# Nanobody variants against a Pseudomonas lysozyme inhibitor domain protein

The target was a C-type lysozyme inhibitor domain-containing protein from Pseudomonas, possibly represented here by a single domain. The site lay mostly on beta strands and their adjoining loops, where acidic, basic and hydrophobic side chains sat close together.

Target sequence: MRLYGVTLTLLALLGGCVSQPGGAPWTHWVCDGDIDLHWRHVDGAADQVEVRLEATERVYQLNRQEVGSGTFYTDGQLAFHSKGKQGLVYWAQTDELIGRGCKAPGK

Starting nanobody sequence: QWQLVESGGGLVQAGGSLRLSCTASGFTVSRFTVGWYRQTAGNEREWVAFISRSGRINYADSVKGRFTISRDNAKNTVYLQMNSLKPEDTAVYYCAADRPREFSESWGQGTPVTVSS

Backbone model:
């Protein structure tokens, strides 16, 4: 009675590469002046975020840069600075503000 | 260093008007976003209006149509013209200049506005 069944491996070859790179859900923030901002980390990577501006329908992919305070992301065009529960978004080349006081709506 | 001084506050009857001034020294107002904020006792400061470096302007819904922000670069000054004032506009009004690369702001000392009914 020893019996060592051969486990038939089944085909896990359906691995089709259906990786879904959706990433984390979008975080919705509202800035002073009712400016909407959506952002998320990419694939759990703390060094990259995607930022979506409501008016442009464009998604900006930003990389972290080292700064002395908070967390700063940019692609050289859009800049997103997060410190605590507040955010600041501006055009990096001109320092033109897009939104400040960005935080979760409601409370 | 950077300094902002508000003026023009005071006591006014409901329906009246005031013009607030925010004069800067140590920097040029047209290079930064400058905003107006107000605060009542026991509450956080509430944003009122801003004018950006490029001249883009926005207002809080509670003041749209009644308040106008403007900038005079020759006087290094930002104004808030407040018309059709209501008692709920009573607050201390502050101006601030944003320093986005430093994630900080420069604030004035505030000018009190009282609107009597």
């Amino acid at each position: 009675m020893r019996l060592y069944g051969v486990t038939l491996t089944l085909l896990a070859l359906l691995g089709g590469c259906v990786s879904q790179p959706g990433g984390a859900p979008w975080t919705h923030w509202v800035c002073d002046g009712d400016i909407d901002l959506h952002w998320r980390h990419v694939d759990g990577a703390a060094d990259q975020v995607e930022v979506r501006l409501e008016a442009t329908e464009r998604v900006y992919q930003l990389n972290r840069q080292e700064v002395g305070s908070g967390t700063f992301y940019t692609d050289g065009q859009l800049a997103f600075h997060s410190k605590g529960k507040q955010g600041l978004v501006y055009w990096a080349q001109t320092d033109e503000l897009i939104g400040r006081g960005c935080k979760a709506p409601g409370k | 260093q950077w300094q902002l001084v508000e003026s023009g506050g005071g006591l006014v009857q409901a329906g009246g008007s005031l013009r607030l001034s925010c004069t800067a020294s140590g920097f040029t107002v047209s290079r930064f976003t400058v905003g107006w904020y107000r605060q009542t006792a026991g509450n956080e400061r509430e944003w009122v209006a801003f004018i950006s470096r490029s001249g883009r302007i926005n207002y809080a819904d509670s003041v749209k149509g009644r308040f106008t922000i403007s900038r005079d670069n020759a006087k290094n000054t930002v104004y808030l013209q407040m018309n059709s004032l209501k008692p709920e506009d009573t607050a201390v009004y502050y101006c601030a200049a944003d320093r986005p690369r430093e994630f900080s702001e420069s604030w004035g000392q505030g000018t009190p506005v009282t609107v009597s009914s």

All structures and outcomes here were computed by a model, and none was measured in an assay. Residues are numbered sequentially along each chain, not by an antibody scheme. Each variant was made from the current lead, initially the starting nanobody, and compared with it.

## Phe50→Thr

Phe50, in the binder's CDR2, only grazed target Asp32. With threonine there, the modelled interface deteriorated, and the model could not place the nanobody reliably. So faint a contact does not explain the loss, although the aromatic ring may have supported neighbouring binder side chains.

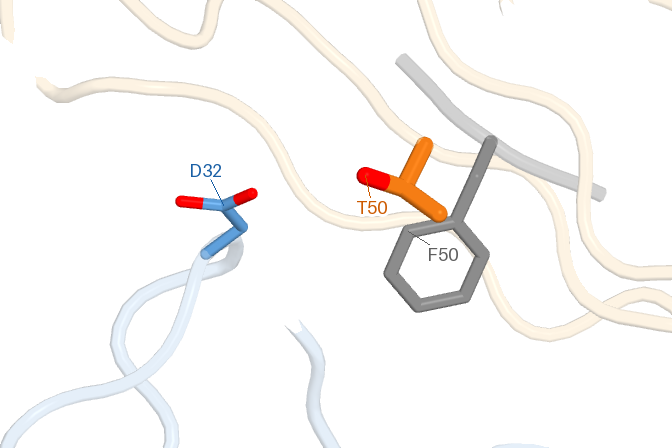
Phe50→Thr is shown near target Asp32, with the old side chain gray, the new one orange and target residues blue. The close-ups each come from a single predicted structure, whose polar contacts are dashed; the description keeps to bonds found in a majority of the models.

## Arg53→Tyr

Arg53 of CDR2 donated a hydrogen bond to the backbone of target Thr94. Changing it to tyrosine was predicted to weaken binding. No dependable complex emerged, but a broad, rigid ring may have fitted poorly beside this target loop.

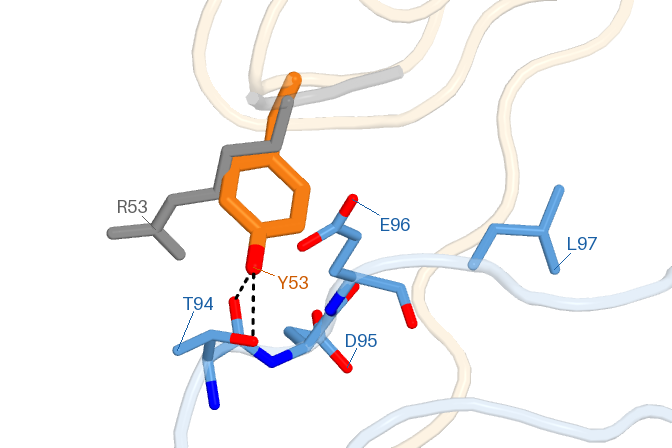
Arg53→Tyr is shown beside target Thr94, Asp95, Glu96 and Leu97.

## Ser52→Leu

The hydroxyl of CDR2 Ser52 formed a hydrogen bond with target Glu96. The leucine variant was less likely to bind, by the model, and its position on the target was uncertain. Leucine has no hydroxyl to offer a carboxylate, and its extra bulk probably crowded the spot.

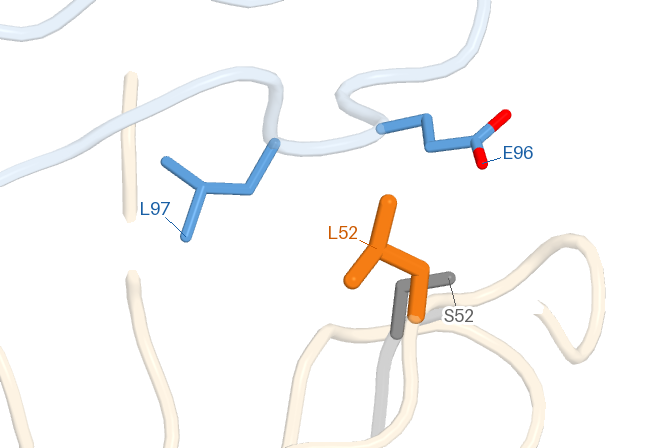
Ser52→Leu is shown with target Glu96 and Leu97.

## Ser54→Asn/Arg56→Leu

In CDR2, Ser54 hydrogen-bonded to target Glu96 through both backbone and side chain, while Arg56 bonded to the backbone of target Leu97. Replacing them with asparagine and leucine was expected to reduce affinity. The model gave no trustworthy arrangement. Either mutation could have disturbed these hydrogen bonds, and the starting nanobody remained the current lead.

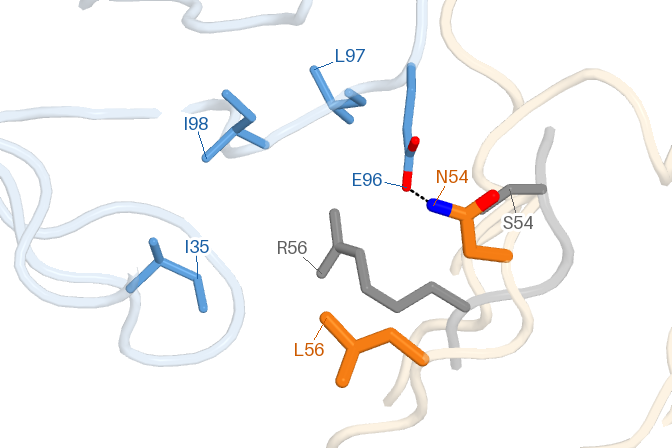
Ser54→Asn/Arg56→Leu is shown with target Ile35, Glu96, Leu97 and Ile98.

## Glu105→Leu

Glu105, in CDR3, made a salt bridge with target Arg100. When leucine took its place, the modelled interface improved greatly, and this variant became the current lead.

Leu105 lay against target Arg100, which gained a hydrogen bond from the backbone of binder Ser104 and lost its bond to framework Tyr37. Binder Asp98 also came into contact with target Leu97. Because Asp98 already paired with the arginine, another acid may have added little, whereas leucine could cover the arginine's aliphatic stem without burying a charge of its own.

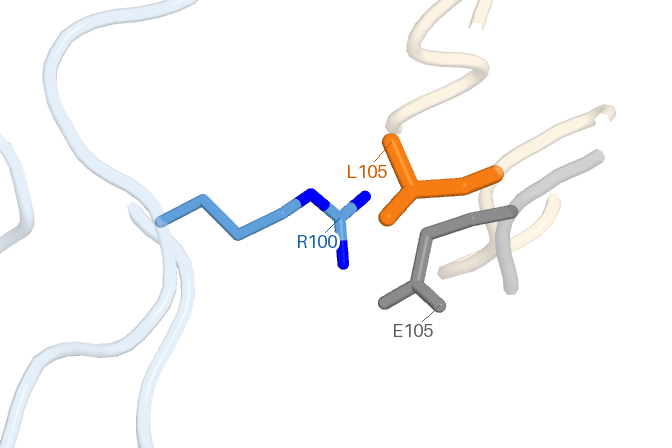
Glu105→Leu is shown next to target Arg100.

## Arg56→Ile

In the current lead, CDR2 Arg56 formed a salt bridge with target Glu96 and a hydrogen bond to the backbone of target Leu97. The isoleucine variant was expected to be a much weaker binder. It could not be placed with confidence, plausibly because a short, branched hydrocarbon can make neither polar interaction.

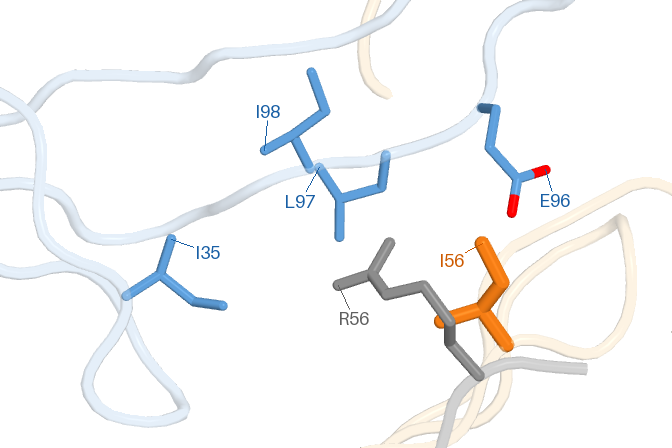
Arg56→Ile is shown among target Ile35, Glu96, Leu97 and Ile98.

## Thr33→Asn/Arg53→Ser

Thr33 of CDR1 rested on target Leu97. Arg53 of CDR2 bonded to the backbone of target Thr94 and, through its own backbone, to target Glu96. Asparagine and serine at these positions were predicted to weaken binding sharply, leaving no reliable complex to inspect. A more polar neighbour may have suited target Leu97 poorly, but the two mutations' effects could not be separated.

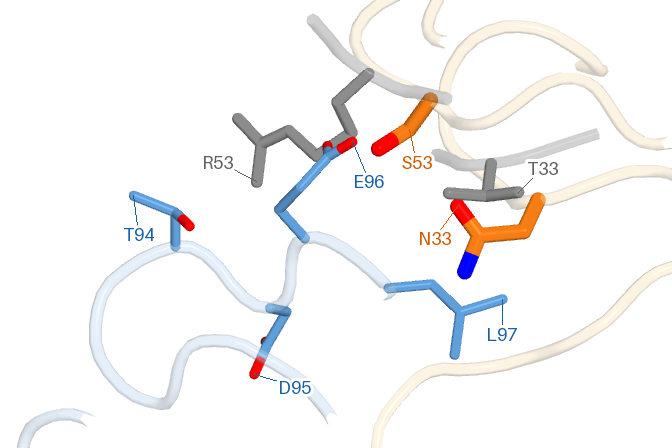
Thr33→Asn/Arg53→Ser is shown with target Thr94, Asp95, Glu96 and Leu97.

## Phe103→Ser

The ring of CDR3 Phe103 sat against target Val67, Phe72 and His81. Substituting serine was expected to reduce affinity. Ser103 hydrogen-bonded to target His81, binder Pro100 reached target Leu97, and the backbone of binder Arg101 bonded to target Asp95, while binder Ser104 lost its bond to target Arg100. The new contacts apparently did not compensate for the nonpolar surface that the ring had covered.

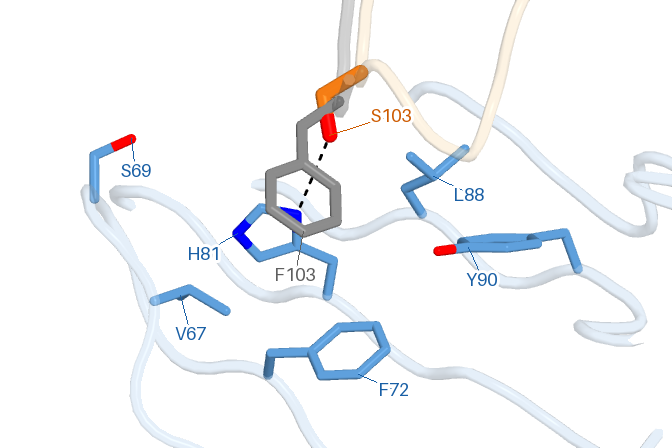
Phe103→Ser is shown with target Val67, Phe72, His81, Leu88 and Tyr90.

## Asp98→Tyr

Asp98 of CDR3 touched target Leu97 and Arg100, forming a salt bridge with the latter. By the model, tyrosine here made the nanobody far less likely to bind. Its placement was unresolved, and the likely causes were the lost charge pair and a large ring in a space suited to a short acid.

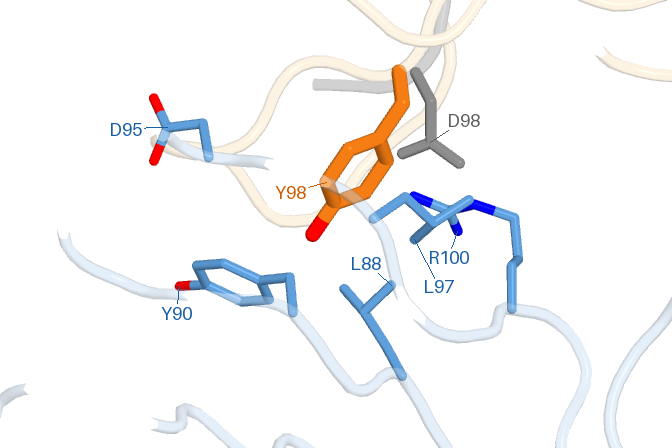
Asp98→Tyr is laid onto the earlier design's pose, with target Leu88, Tyr90, Asp95, Leu97 and Arg100.

## Arg101→Ser/Ser104→Asn

In the current lead's CDR3, Arg101 leaned on target Asp95, and the Ser104 backbone hydrogen-bonded to target Arg100. With serine and asparagine in their places, predicted binding was essentially unchanged, and the pair was not carried forward.

Ser101 contacted target Tyr90 and bonded to target Asp95 through backbone and side chain, while Asn104 only brushed target Arg100. Binder Pro100 replaced binder Asp98 against target Leu97. Gains and losses may have roughly cancelled.

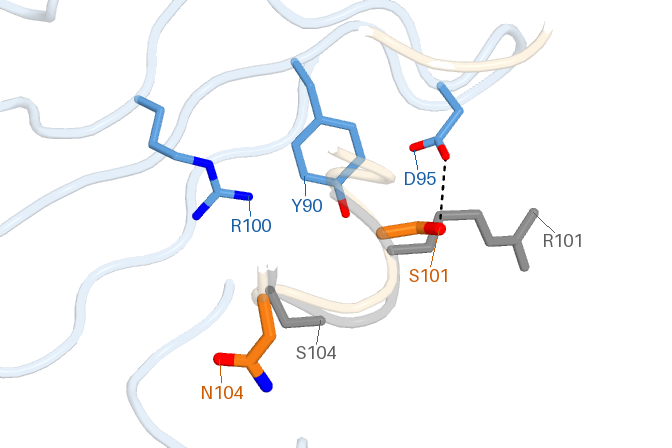
Arg101→Ser/Ser104→Asn is shown with target Tyr90, Asp95 and Arg100.

## Arg53→Gln/Ser54→His

Both CDR2 residues bonded to target Glu96 through their backbones. The Ser54 hydroxyl joined in, and the Arg53 side chain reached the backbone of target Thr94. The modelled interface deteriorated markedly with glutamine and histidine.

Gln53 hardly met target Thr94 or Glu96, although His54 lay against Glu96 and still hydrogen-bonded to it. Binder Phe103 shifted from target Val67 and Phe72 to Lys83. Losing the backbone bonds around the glutamate was a plausible cause, though neither mutation could be blamed alone.

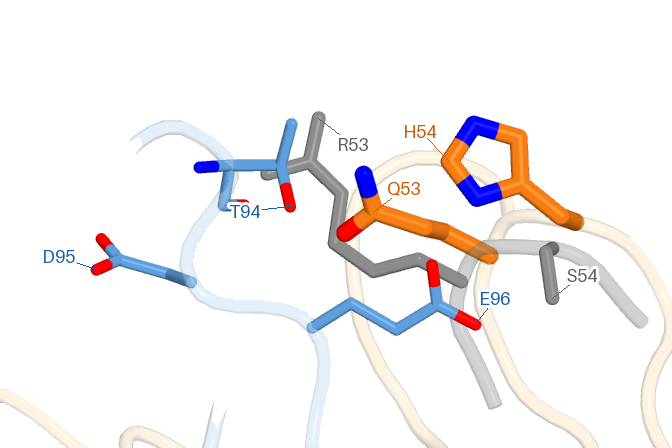
Arg53→Gln/Ser54→His is shown beside target Thr94, Asp95 and Glu96.

## Pro100→Val

Pro100 of CDR3 lay against target Tyr90 and Asp95. Valine was predicted to strengthen binding substantially, and it joined Leu105 in the current lead.

Val100 kept those contacts and added target Leu88. Binder Phe103 moved from target Val67 and Phe72 to Ser82 and Lys83, and binder Asp98 left target Leu97. The branched side chain may have filled this hydrophobic patch better, or removing proline's backbone constraint may have let the loop settle differently.

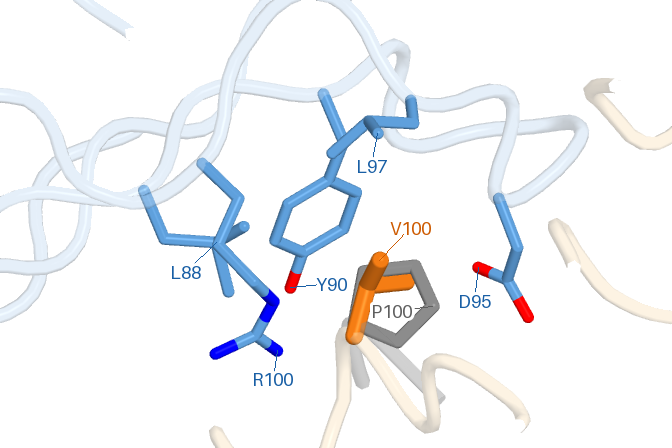
Pro100→Val is shown with target Leu88, Tyr90, Asp95, Leu97 and Arg100.

## Arg56→Trp

Arg56 in CDR2 still hydrogen-bonded to the backbone of target Leu97. The tryptophan variant was expected to be a weaker binder. Trp56 covered target Ile35 and Ile98, and binder Asn58 gained a bond to the backbone of target Gly33. As the isoleucine variant had also suggested, hydrophobic bulk seemed an inadequate substitute for arginine's long polar reach.

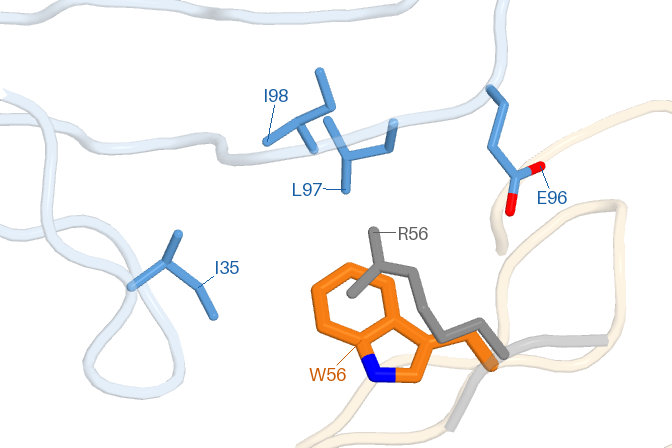
Arg56→Trp is shown with target Ile35, Glu96, Leu97 and Ile98.

## Asp98→Asn

CDR3 Asp98 sat against target Arg100 in a salt bridge. Exchanging it for asparagine, similar in size but neutral, was expected to reduce affinity severely. Asn98 still touched and hydrogen-bonded to the arginine, the backbone of binder Ser104 bonded to it too, and binder Val100 reached target Leu97. With shape and contact largely preserved, the missing negative charge was the most likely explanation.

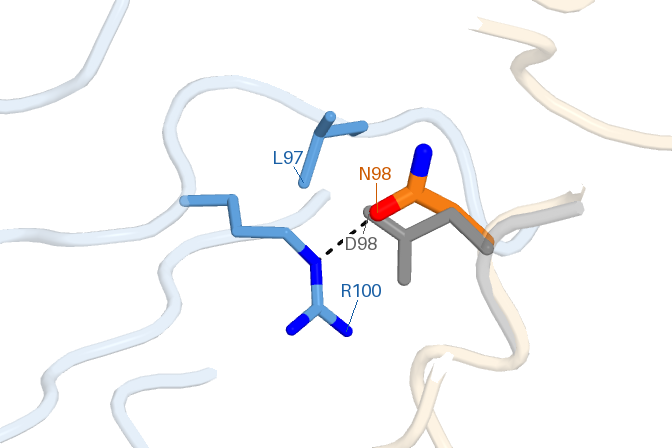
Asp98→Asn is shown next to target Leu97 and Arg100.

## Arg101→Val/Phe103→Trp

In CDR3, Arg101 now made a salt bridge with target Asp95 and a hydrogen bond to the backbone of target Ala92. Phe103 lay across target His81, Ser82, Lys83 and Leu88. The variant carrying valine and tryptophan was much less likely to bind, by the model, and no credible pose was found. Valine removed a charge pair and tryptophan may have been too large, but their shares of the loss were unknown.

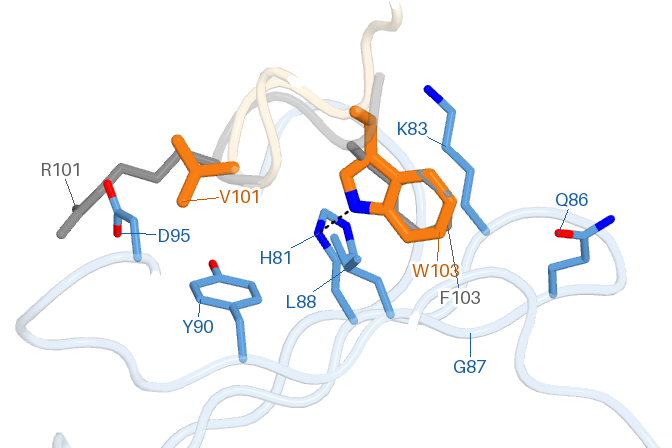
Arg101→Val/Phe103→Trp is shown with target His81, Lys83, Leu88, Tyr90 and Asp95.

## Arg101→His

This mutation changed only CDR3 Arg101, the partner of target Asp95 and the Ala92 backbone. Histidine was predicted to weaken binding greatly.

His101 hydrogen-bonded to target Asp95, without the salt bridge or the Ala92 bond. Binder Val100 traded target Leu88 for Leu97, the backbones of binder Glu102 and Phe103 bonded to target Arg100, and binder Arg53 lost its backbone bond to target Glu96. Arginine's charge and length probably mattered in this loop arrangement. Serine had been tolerated earlier, but alongside Ser104→Asn and in a lead whose Arg101 showed no salt bridge.

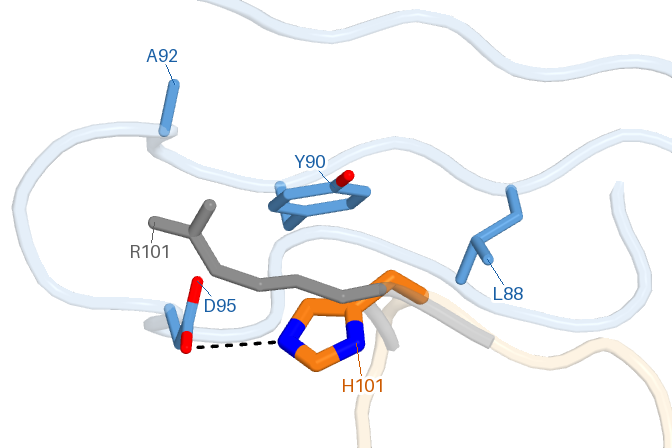
Arg101→His is shown with target Leu88, Tyr90, Ala92 and Asp95.

## Arg53→Ile/Val100→Pro

Arg53 of CDR2 hydrogen-bonded to target Thr94 and Glu96, while Val100 of CDR3 contacted target Leu88, Tyr90 and Asp95. With isoleucine introduced and proline restored, the modelled interface deteriorated.

Ile53 lost the Thr94 bond, but rested on target Asp95 and kept its backbone bond to Glu96. Pro100 touched the same residues as valine, so its contacts offered no explanation. The earlier single mutation at binder position 100 nevertheless made proline the likelier cause.

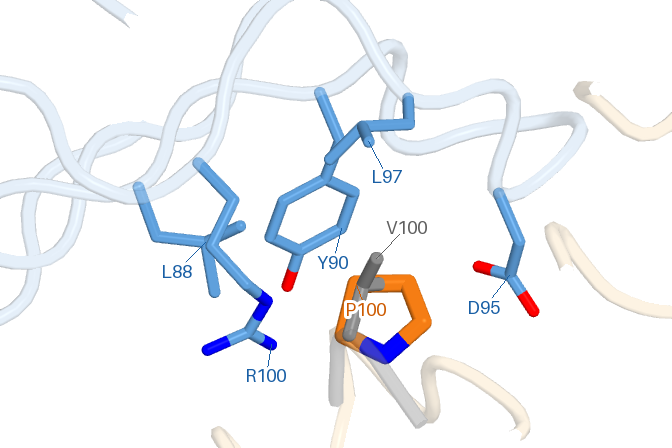
Val100→Pro is shown with target Leu88, Tyr90, Asp95, Leu97 and Arg100.

## Ser52→Met

CDR2 Ser52 retained its hydrogen bond to target Glu96 in the current lead. Methionine was expected to make the nanobody a far weaker binder.

Met52 merely skimmed target Ile35, Glu96, Leu97 and Ile98. Binder Arg53 and Arg56 lost their bonds to target Glu96 and Leu97, respectively, and binder Phe103 left target Ser82. Binder Tyr37 and Phe50 gained contact with target Asp32, as did binder Asp98 with target Leu97. As with leucine, a larger nonpolar side chain probably kept CDR2 from closing around the glutamate.

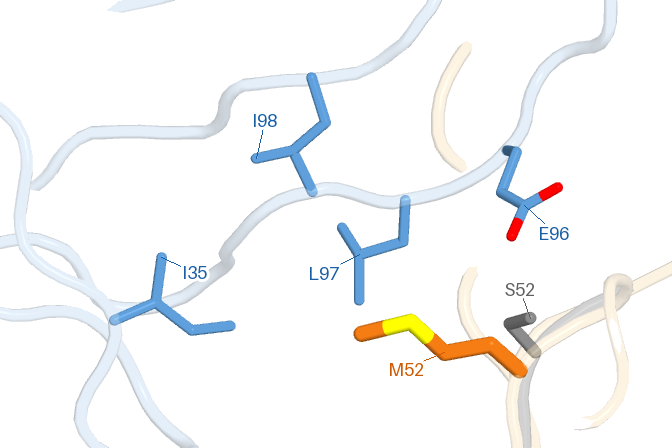
Ser52→Met is shown among target Ile35, Glu96, Leu97 and Ile98.

## Arg53→Ile/Asn58→Arg

In CDR2, Arg53 bonded to target Thr94 and Glu96, whereas Asn58 made only glancing contact with target Gly33 and Ile35. Isoleucine and arginine together were expected to enhance affinity, and this variant became the current lead.

Ile53 again lay on target Asp95 and kept its backbone bond to Glu96, while Arg58 settled against target Gly33 and Ile35. The longer side chain at binder position 58 may have extended the interface, but neither mutation was tested alone, so the gain belonged to the pair.

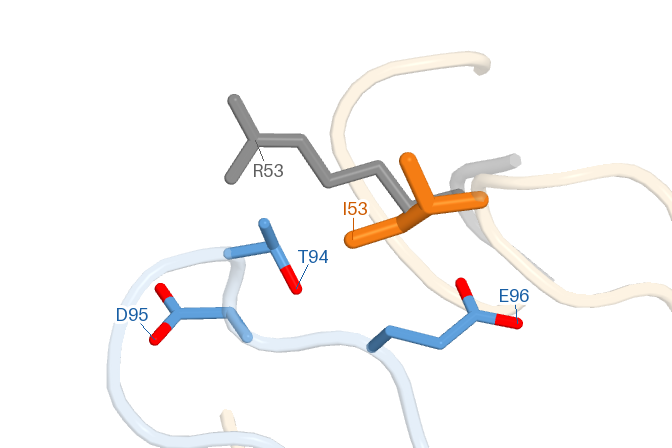
Arg53→Ile is shown beside target Thr94, Asp95 and Glu96.

## Arg53→Ile/Asn58→Arg/Pro100→Val/Glu105→Leu

The best design overall carried these four mutations. Its interface was modelled with confidence, and it was expected to be a much stronger binder than the starting nanobody.

Final sequence: QWQLVESGGGLVQAGGSLRLSCTASGFTVSRFTVGWYRQTAGNEREWVAFISISGRIRYADSVKGRFTISRDNAKNTVYLQMNSLKPEDTAVYYCAADRVREFSLSWGQGTPVTVSS

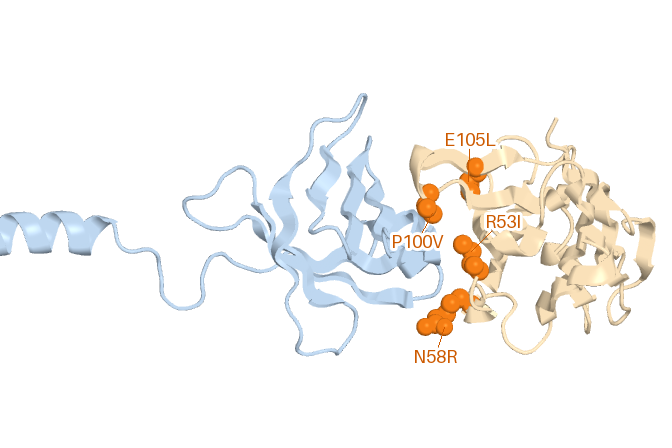
The whole final complex is shown with the target pale blue, the binder pale orange and the side chains that differ from the start as orange spheres.

## What this target wants from a binder

In CDR3, the predictions favored charge pairs flanked by hydrophobic packing. Target Arg100 was best served by an acid at binder position 98 and leucine at 105, and target Asp95 by arginine at binder position 101. Binder Val100 covered target Leu88 and Tyr90, while binder Phe103 supplied a ring for the surface around target His81.

In CDR2, they favored small hydroxyl side chains at 52 and 54 around target Glu96, with arginine at 56 reaching the backbone of target Leu97 and Ile98. The evidence for Ser54 came only from double mutations. Binder Ile53 and Arg58 were favored together. Binder Phe50 packed against target Ile35 and Leu97 in the final complex, and Thr33 of CDR1 also touched Leu97. In the framework, Trp47 met target Asp32 and Gly33, and Lys64 paired with target Asp34 despite the nearby like charge of binder Asp61, though none of these framework positions was varied.

The predictions argued against bulky side chains at binder position 52, tyrosine at 53, hydrophobic replacements at 56, loss of the charge at 98, proline at 100, histidine at 101, and small polar residues in place of the rings at 50 and 103. Added contacts alone were a poor guide, since several variants gained them while their predicted binding weakened.